A nanobody against the helical face of a bacterial toxin

A tyrosine stood out from a helix of the target, a toxin from Gammaproteobacteria, and the starting nanobody gathered its CDR2 side chains around that ring. Every complex described here was a predicted structure, and effects on binding were judged from computed assessments of the interface, not from measurements.

Target sequence: MSEYRLSEAAEQDLRDMYEFGFREFGELQADQFYNKLFDRIELMIDSPMLGKAADEIYPGLRRFEFTPYVVFYQIKDYGIYVLRLLRQSQIVKARHFETSLESDS

Starting nanobody: QVQLVESGGGLVQAGGSLRLSCAASGITPNIFKMGWYRQAPGKERELVAGILTLIGFQYYADSVKGRFTISRDNAKNTVYLQMNSLKPEDTAVYYCAAHVTYRGSKVYWGQGTQVTVSS

Predicted starting complex, target first:
Amino acid sequence: MSEYRLSEAAEQDLRDMYEFGFREFGELQADQFYNKLFDRIELMIDSPMLGKAADEIYPGLRRFEFTPYVVFYQIKDYGIYVLRLLRQSQIVKARHFETSLESDS
Amino acid sequence: QVQLVESGGGLVQAGGSLRLSCAASGITPNIFKMGWYRQAPGKERELVAGILTLIGFQYYADSVKGRFTISRDNAKNTVYLQMNSLKPEDTAVYYCAAHVTYRGSKVYWGQGTQVTVSS
Repeated sequence: MSEYRLSEAAEQDLRDMYEFGFREFGELQADQFYNKLFDRIELMIDSPMLGKAADEIYPGLRRFEFTPYVVFYQIKDYGIYVLRLLRQSQIVKARHFETSLESDS
Repeated sequence: QVQLVESGGGLVQAGGSLRLSCAASGITPNIFKMGWYRQAPGKERELVAGILTLIGFQYYADSVKGRFTISRDNAKNTVYLQMNSLKPEDTAVYYCAAHVTYRGSKVYWGQGTQVTVSS
């Protein structure tokens, strides 16, 4: 009851984030940002209601800020499912999550 | 405490290949990244390649891109560095590193393995 899972899209978003950080700021800065993000994800597993509801974008969607990104997730029986990591400047629409949904079958 | 054991170094002629391996053992907390670094005499230690353990993202220093490949054993905390088209400039001591997130960031280093590329 205390784990996270990542969609394929979220994994790609994380790769893009790390690559950008590495290219622009170097390995040390990219590592620090990556570690802080996962520290926050671990916190959200314990307290998933700390984020904000984002039902207006997609039913059941939740979000938390991790500047300059926003992490989108859903609460699940096992913990949280991270659907996307998008920049705060992006216009976010339902289609951003259509290929990220966790299938039960 | 993480212990890192490198192997695979040696003497090779220019144009040749070597495969380094690094196994992490002991009490192994959350290793989020493993990497290879190298240091030639009189120079600073520099990045060669790294791999993020969760998402499998690989990255390389420009000087080795296209020639070196980092990979990770699916089973666990072992990484490899396939070094092809070796040049004398690649001569260095190669160090494995494991980057850990438990109670703040820590980096564990191996003892290093010598790679010597002769003309």

Residues are numbered sequentially along each chain, without an antibody numbering scheme. The central tyrosine was the target's Tyr18, met by the binder's Leu52, Phe57 and Tyr59. Nearby, the binder's framework residues Tyr37 and Leu47 lay against the target's Glu27, CDR1 covered Asp31 and Tyr34, and CDR3 reached Asn35. Each trial altered the best design so far, called the parent sequence.

The first trial combined L52Y and L54Y in CDR2, and it ranked far worse. The binder's Leu52 had rested on the target's Tyr18 and Tyr34, and Leu54 on the target's Leu6 and Phe38. The variant had no reliable binding pose. Rigid, hydroxyl-bearing rings may have been too large for spaces that leucine filled, though either replacement could have been responsible.

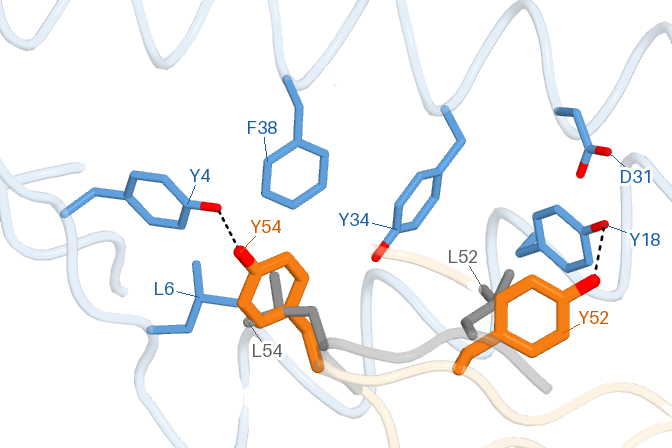
L52Y and L54Y near the target's Leu6, Tyr18, Tyr34 and Phe38, with old side chains in gray, new ones in orange and target residues in blue. Dashes in these pictures mark polar contacts in a single prediction; the text goes by what most predictions agree on, which may be fewer bonds.

F32L with I55D was strongly disfavored by the calculation. In CDR1, Phe32 had covered the target's Asp31, Tyr34 and Asn35. In CDR2, Ile55 had lain against the target's Glu11, Leu14 and Arg15, with a backbone hydrogen bond to Arg15. No dependable pose emerged. Plausibly leucine covered less surface, while aspartate brought a negative charge close to a leucine and a glutamate.

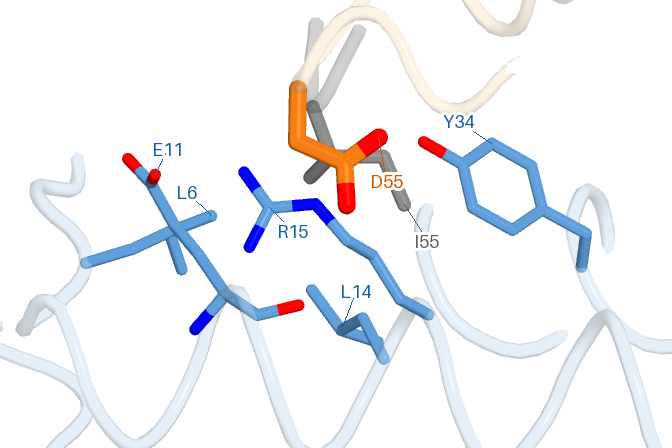
I55D, with the variant laid onto the earlier design's pose, beside the target's Glu11, Leu14 and Arg15.

The third trial, F57D with T101H, scored far below the parent sequence. The ring of Phe57 in CDR2 had spanned the target's Arg15, Tyr18 and Glu19, while Thr101 in CDR3 touched the target's Asn35. The model could not place the variant with confidence. Aspartate removed the ring and might have repelled Glu19, but the histidine's share of the loss was unknown.

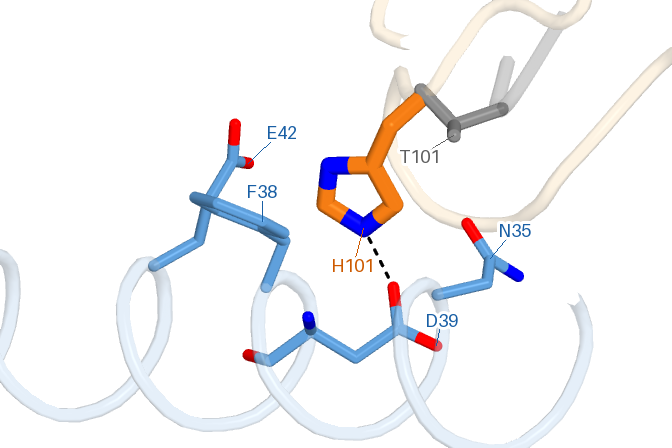
T101H near the target's Asn35, Phe38, Asp39 and Glu42.

F32L and L52Y were next paired with each other, and predicted affinity decreased sharply. Both original side chains had leaned on the target's Tyr34, so this trial shrank one neighbor of that ring and enlarged another. The pose was again uncertain. Moving aromatic bulk from CDR1 to CDR2 apparently did not preserve the fit.

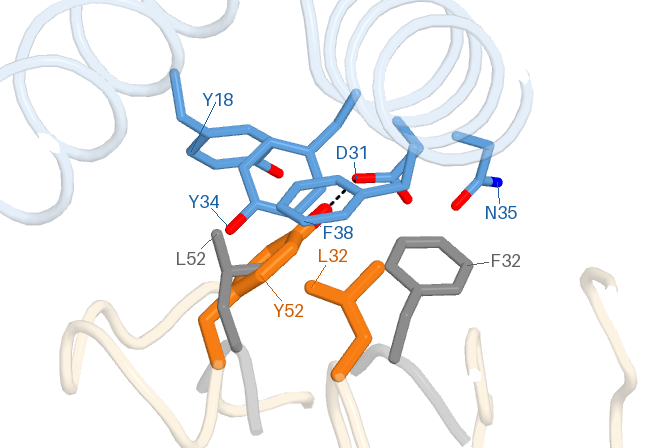
F32L and L52Y around the target's Tyr18, Asp31, Tyr34 and Asn35.

With L54T and Y59G, the design ranked much worse. Tyr59 in CDR2 had hydrogen-bonded to the target's Tyr18 and Glu27 and packed against both, as well as Phe22. Glycine could do none of this, and threonine offered a shorter, more polar side chain to the target's Leu6 and Phe38. The lost packing may explain why no trustworthy pose was found.

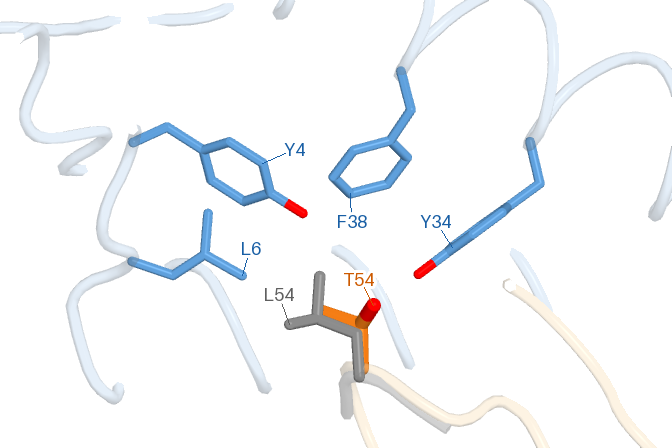
L54T beside the target's Tyr4, Leu6, Tyr34 and Phe38.

The calculation strongly disfavored F32M with K33R, neighboring replacements in CDR1. The binder's Lys33 had formed salt bridges with the target's Glu27 and Asp31. Arginine kept that positive charge, whereas methionine exchanged the flat ring of Phe32 for a flexible chain. Losing the ring was a plausible cause, but without a convincing pose the two effects could not be separated.

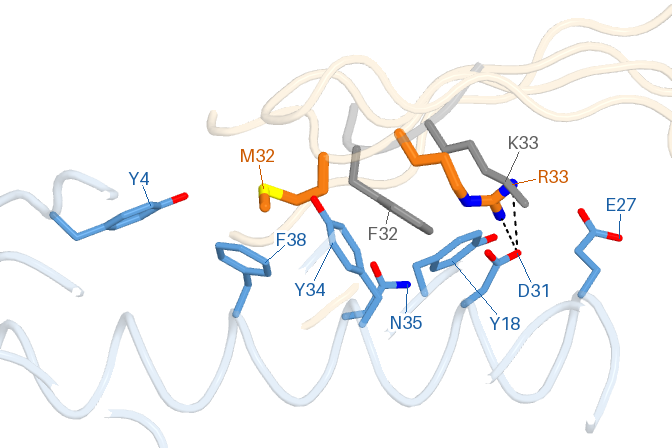
F32M and K33R facing the target's Glu27, Asp31, Tyr34 and Asn35.

F32P with T101L also scored far below the parent sequence. Proline removed the ring over the target's Tyr34 and would have constrained the CDR1 backbone, while leucine put a purely nonpolar group by the target's Asn35. No settled pose was available to inspect. Every trial that removed the aromatic ring at position 32 had fared badly, although always alongside another replacement.

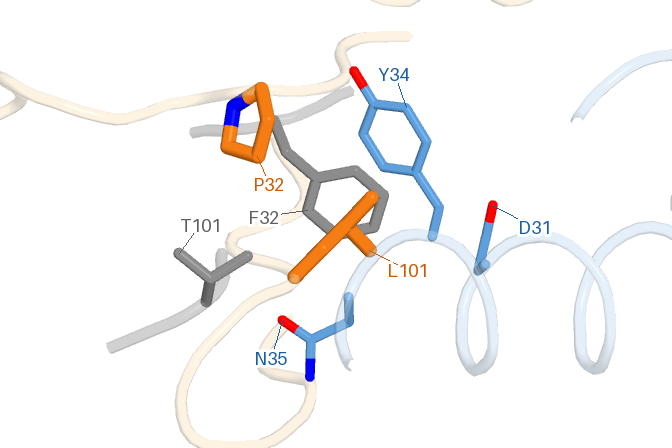
F32P and T101L near the target's Asp31, Tyr34 and Asn35.

In the eighth trial, I55R with F57L ranked worse. The binder's Arg55 made a salt bridge with the target's Glu11 but gave up isoleucine's contacts with Leu14 and Arg15. Leu57 still touched the target's Arg15 but no longer Tyr18 or Glu19. Elsewhere, the binder's Lys33 gained a hydrogen bond to the target's Tyr18. The new polar contacts seemingly did not repay the lost packing along this helix.

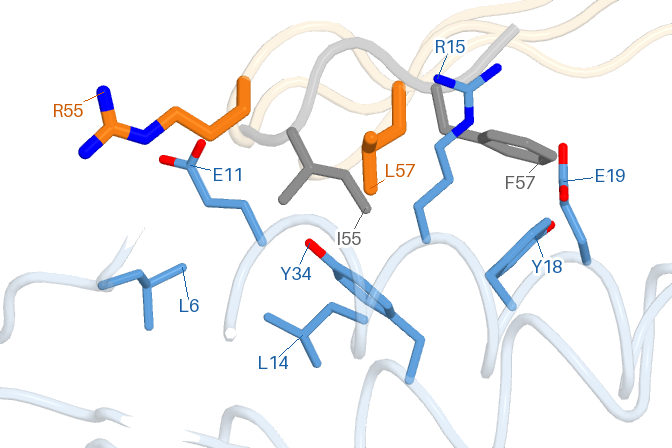
I55R and F57L along the target's Glu11, Leu14, Arg15, Tyr18 and Glu19.

T101R and S105L, both in CDR3, increased predicted affinity. Where threonine had only touched the target's Asn35, Arg101 hydrogen-bonded to it, packed against Phe38 and reached Asp39 and Glu42 with salt bridges. Leu105 traded serine's hydrogen bond to the target's Asn35 for packing against it. A long, positive side chain finding unused acidic residues was the likelier source of the gain, though it was not tested alone. Both replacements entered the parent sequence.

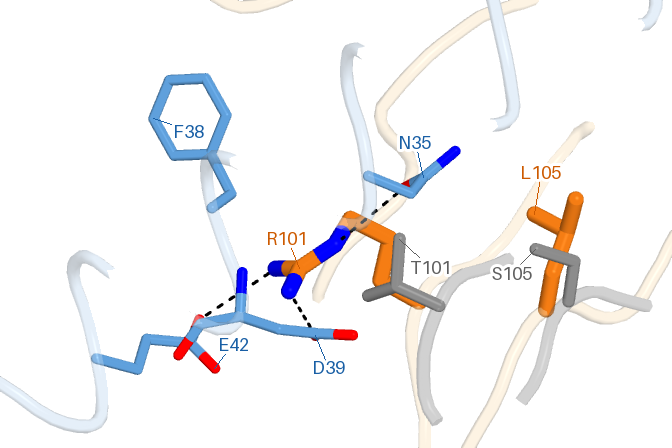
T101R and S105L with the target's Asn35, Phe38, Asp39 and Glu42.

Y59R with R101M ranked far worse than this new parent sequence. Arg59 formed a salt bridge with the target's Glu27 and still met Phe22, but lost Tyr18. Uncharged Met101 gave up the salt bridges and lay against the target's Asp31, Gln32 and Asn35. The whole pose shifted, and the binder's Tyr37, Leu47 and Ile55 lost packing on the target's Glu27, Phe22 and Glu11, respectively. Two anchors had probably been weakened at once.

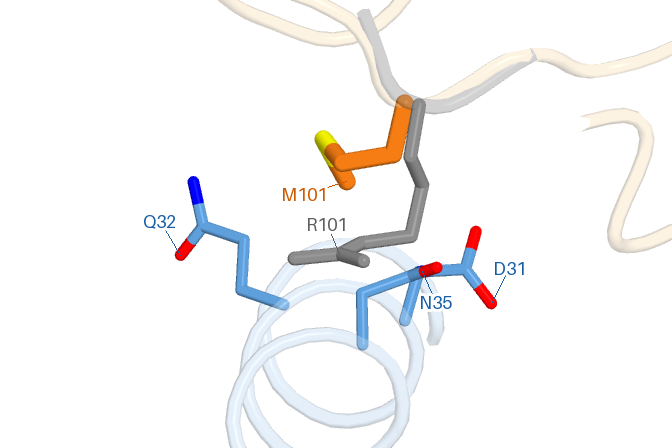
R101M, with the old binder laid onto the new pose, near the target's Asp31, Gln32 and Asn35.

K33R with Y59L scored about level with the parent sequence. Arg33 kept the salt bridges to the target's Glu27 and Asp31 and hydrogen-bonded to Tyr18. Leu59 retained packing on the target's Tyr18 and Phe22 without tyrosine's hydrogen bonds, and the binder's Arg101 lost its hydrogen bond to the target's Asn35. Nonpolar coverage may have been the main need at position 59, or Arg33 may have compensated. Neither replacement was kept.

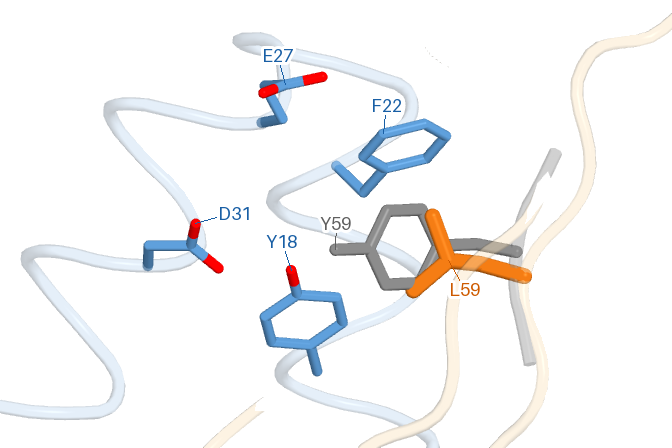
Y59L among the target's Tyr18, Phe22, Glu27 and Asp31.

L105N and K106S in CDR3 left predicted affinity essentially unchanged. Asn105 rested on the target's Asn35 as leucine had, and position 106 made no lasting target contact as either lysine or serine. The binder's Arg101 again lost its hydrogen bond to Asn35. This edge of the interface appeared tolerant, and the parent sequence was retained.

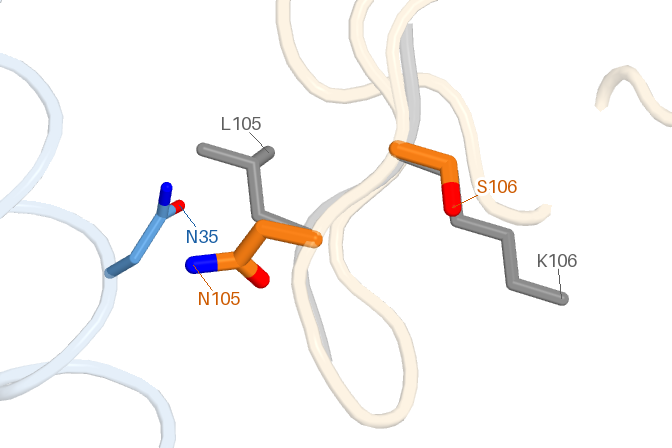
L105N and K106S near the target's Asn35.

The thirteenth trial, I55L with H99N, was disfavored by the calculation. Leu55 kept isoleucine's contacts and added the target's Tyr34, but the binder's Leu52 lost its packing on that tyrosine, and Leu54 came away from the target's Leu6. Position 99 in CDR3 only grazed the target's Asp31, before and after. Moving the side-chain branch outward at position 55 may have unsettled its CDR2 neighbors, although H99N could not be excluded.

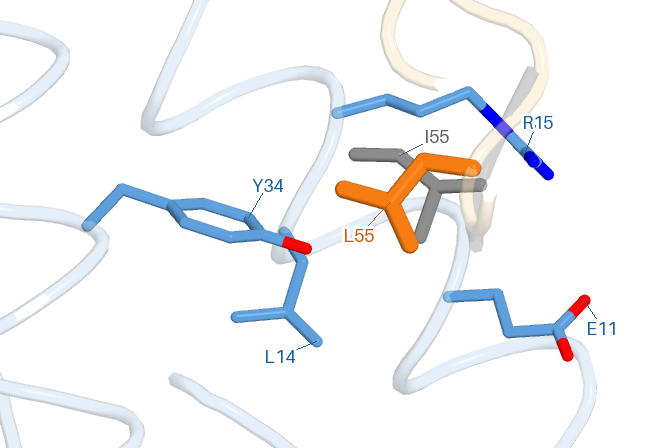
I55L against the target's Glu11, Leu14, Arg15 and Tyr34.

L52S with L54K lowered predicted affinity greatly. Ser52 held no consistent contact, and Lys54 left the target's Leu6 and Phe38, only brushing Tyr34. The binder's Ile55 moved from the target's Glu11 and Arg15 toward Tyr34, and Phe57 also lost Arg15. A new hydrogen bond from the binder's His99 to the target's Asp31 did not make up for this. The leucines appeared to seat the whole loop on a nonpolar surface poorly suited to small polar or charged groups.

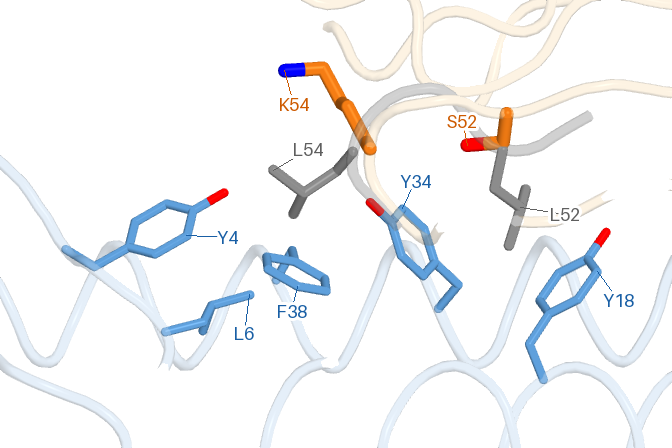
L52S and L54K by the target's Leu6, Tyr18, Tyr34 and Phe38.

L54W with I55W scored far below the parent sequence. Trp54 found no stable contact, and Trp55 lay on the target's Arg15, Tyr18 and Tyr34, having left Glu11 and Leu14. The binder's Phe32, Leu52 and Phe57 lost packing on the target's Asn35, Tyr34 and Arg15, respectively, although Arg101 gained a hydrogen bond to the Asn35 backbone. Adjacent tryptophans were probably too bulky for this part of the site.

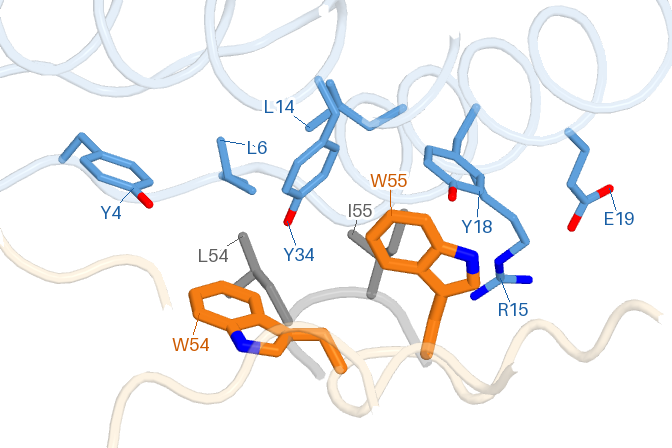
L54W and I55W near the target's Leu6, Leu14, Arg15, Tyr18 and Tyr34.

F32W with I55V ranked better. Trp32 covered the target's Asp31, Tyr34 and Asn35, just as phenylalanine had. Val55 preserved isoleucine's contacts with the target's Glu11, Leu14 and Arg15, including the backbone hydrogen bond. The binder's Arg101 gained a hydrogen bond to the backbone of the target's Asn35. Such similar contacts did little to explain the gain, though a broader ring and a smaller beta-branched side chain might have fitted more closely. Both were carried into the parent sequence.

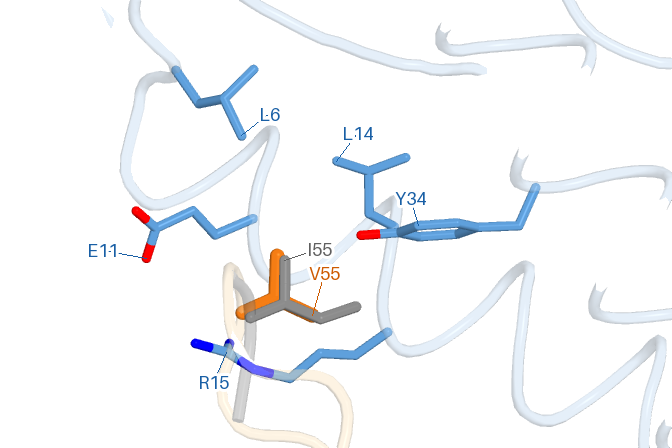
I55V against the target's Glu11, Leu14 and Arg15.

F57N with Y59S was heavily disfavored. Asn57 made only glancing contact with the target's Arg15, Tyr18 and Glu19. Ser59 still touched the target's Phe22 but lost the packing and hydrogen bonds with Tyr18 and Glu27. Although both side chains could form hydrogen bonds, they were apparently too small to replace the rings flanking the target's central tyrosine.

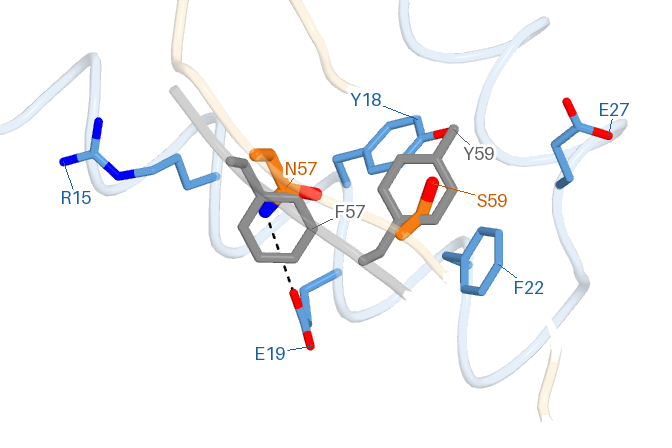
F57N and Y59S facing the target's Arg15, Tyr18, Glu19, Phe22 and Glu27.

F57H with R101K scored above the parent sequence and was kept. His57 maintained ring packing on the target's Arg15, Tyr18 and Glu19 and added a hydrogen bond to Glu19. Lys101 packed on the target's Asn35 and retained the hydrogen bond to its backbone and the salt bridge to Asp39. It lost arginine's other hydrogen bond to Asn35 and the contacts with Phe38 and Glu42. A polar ring at position 57 offered a reasonable explanation, but neither replacement was isolated.

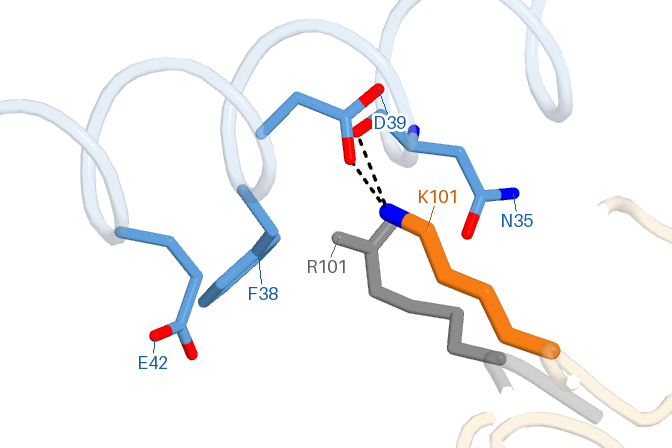
R101K beside the target's Asn35, Phe38, Asp39 and Glu42.

That design was the best overall. It carried F32W, I55V, F57H, T101K and S105L, ranked far better than the start and had a confidently predicted interface.

Final nanobody: QVQLVESGGGLVQAGGSLRLSCAASGITPNIWKMGWYRQAPGKERELVAGILTLVGHQYYADSVKGRFTISRDNAKNTVYLQMNSLKPEDTAVYYCAAHVKYRGLKVYWGQGTQVTVSS

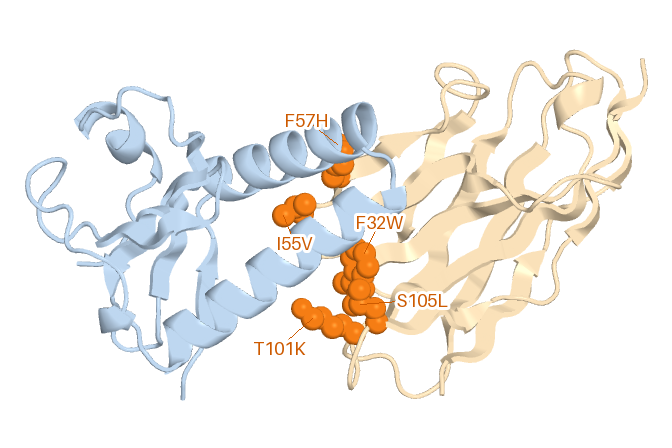
The whole final complex, with the target in pale blue, the binder in pale orange and side chains that differ from the start as orange spheres.

For this target, the predictions favored a close-fitting CDR2 supported by positive charges toward the acidic residues, with the caution that all replacements were made in pairs. Binder positions 52 and 54 did best as leucines, against the target's Tyr18 and Tyr34 and its Leu6 and Phe38. Position 55 suited a compact beta-branched residue, valine or isoleucine, beside the target's Leu14. Position 57 favored a ring, with histidine also able to bond to the target's Glu19. Position 59 called for enough bulk to cover the target's Tyr18 and Phe22, from tyrosine or, alongside Arg33, leucine.

Outside CDR2, the calculation favored a large aromatic at binder position 32 over the target's Tyr34, a positive residue at 33 for Glu27 and Asp31, and lysine or arginine at 101 for Asp39. Positions 105 and 106 appeared permissive. The changes to avoid, by these predictions, were bulky aromatics or charges at 52, 54 and 55, small polar residues in place of the CDR2 packing groups, and loss of the ring at 32 or 57.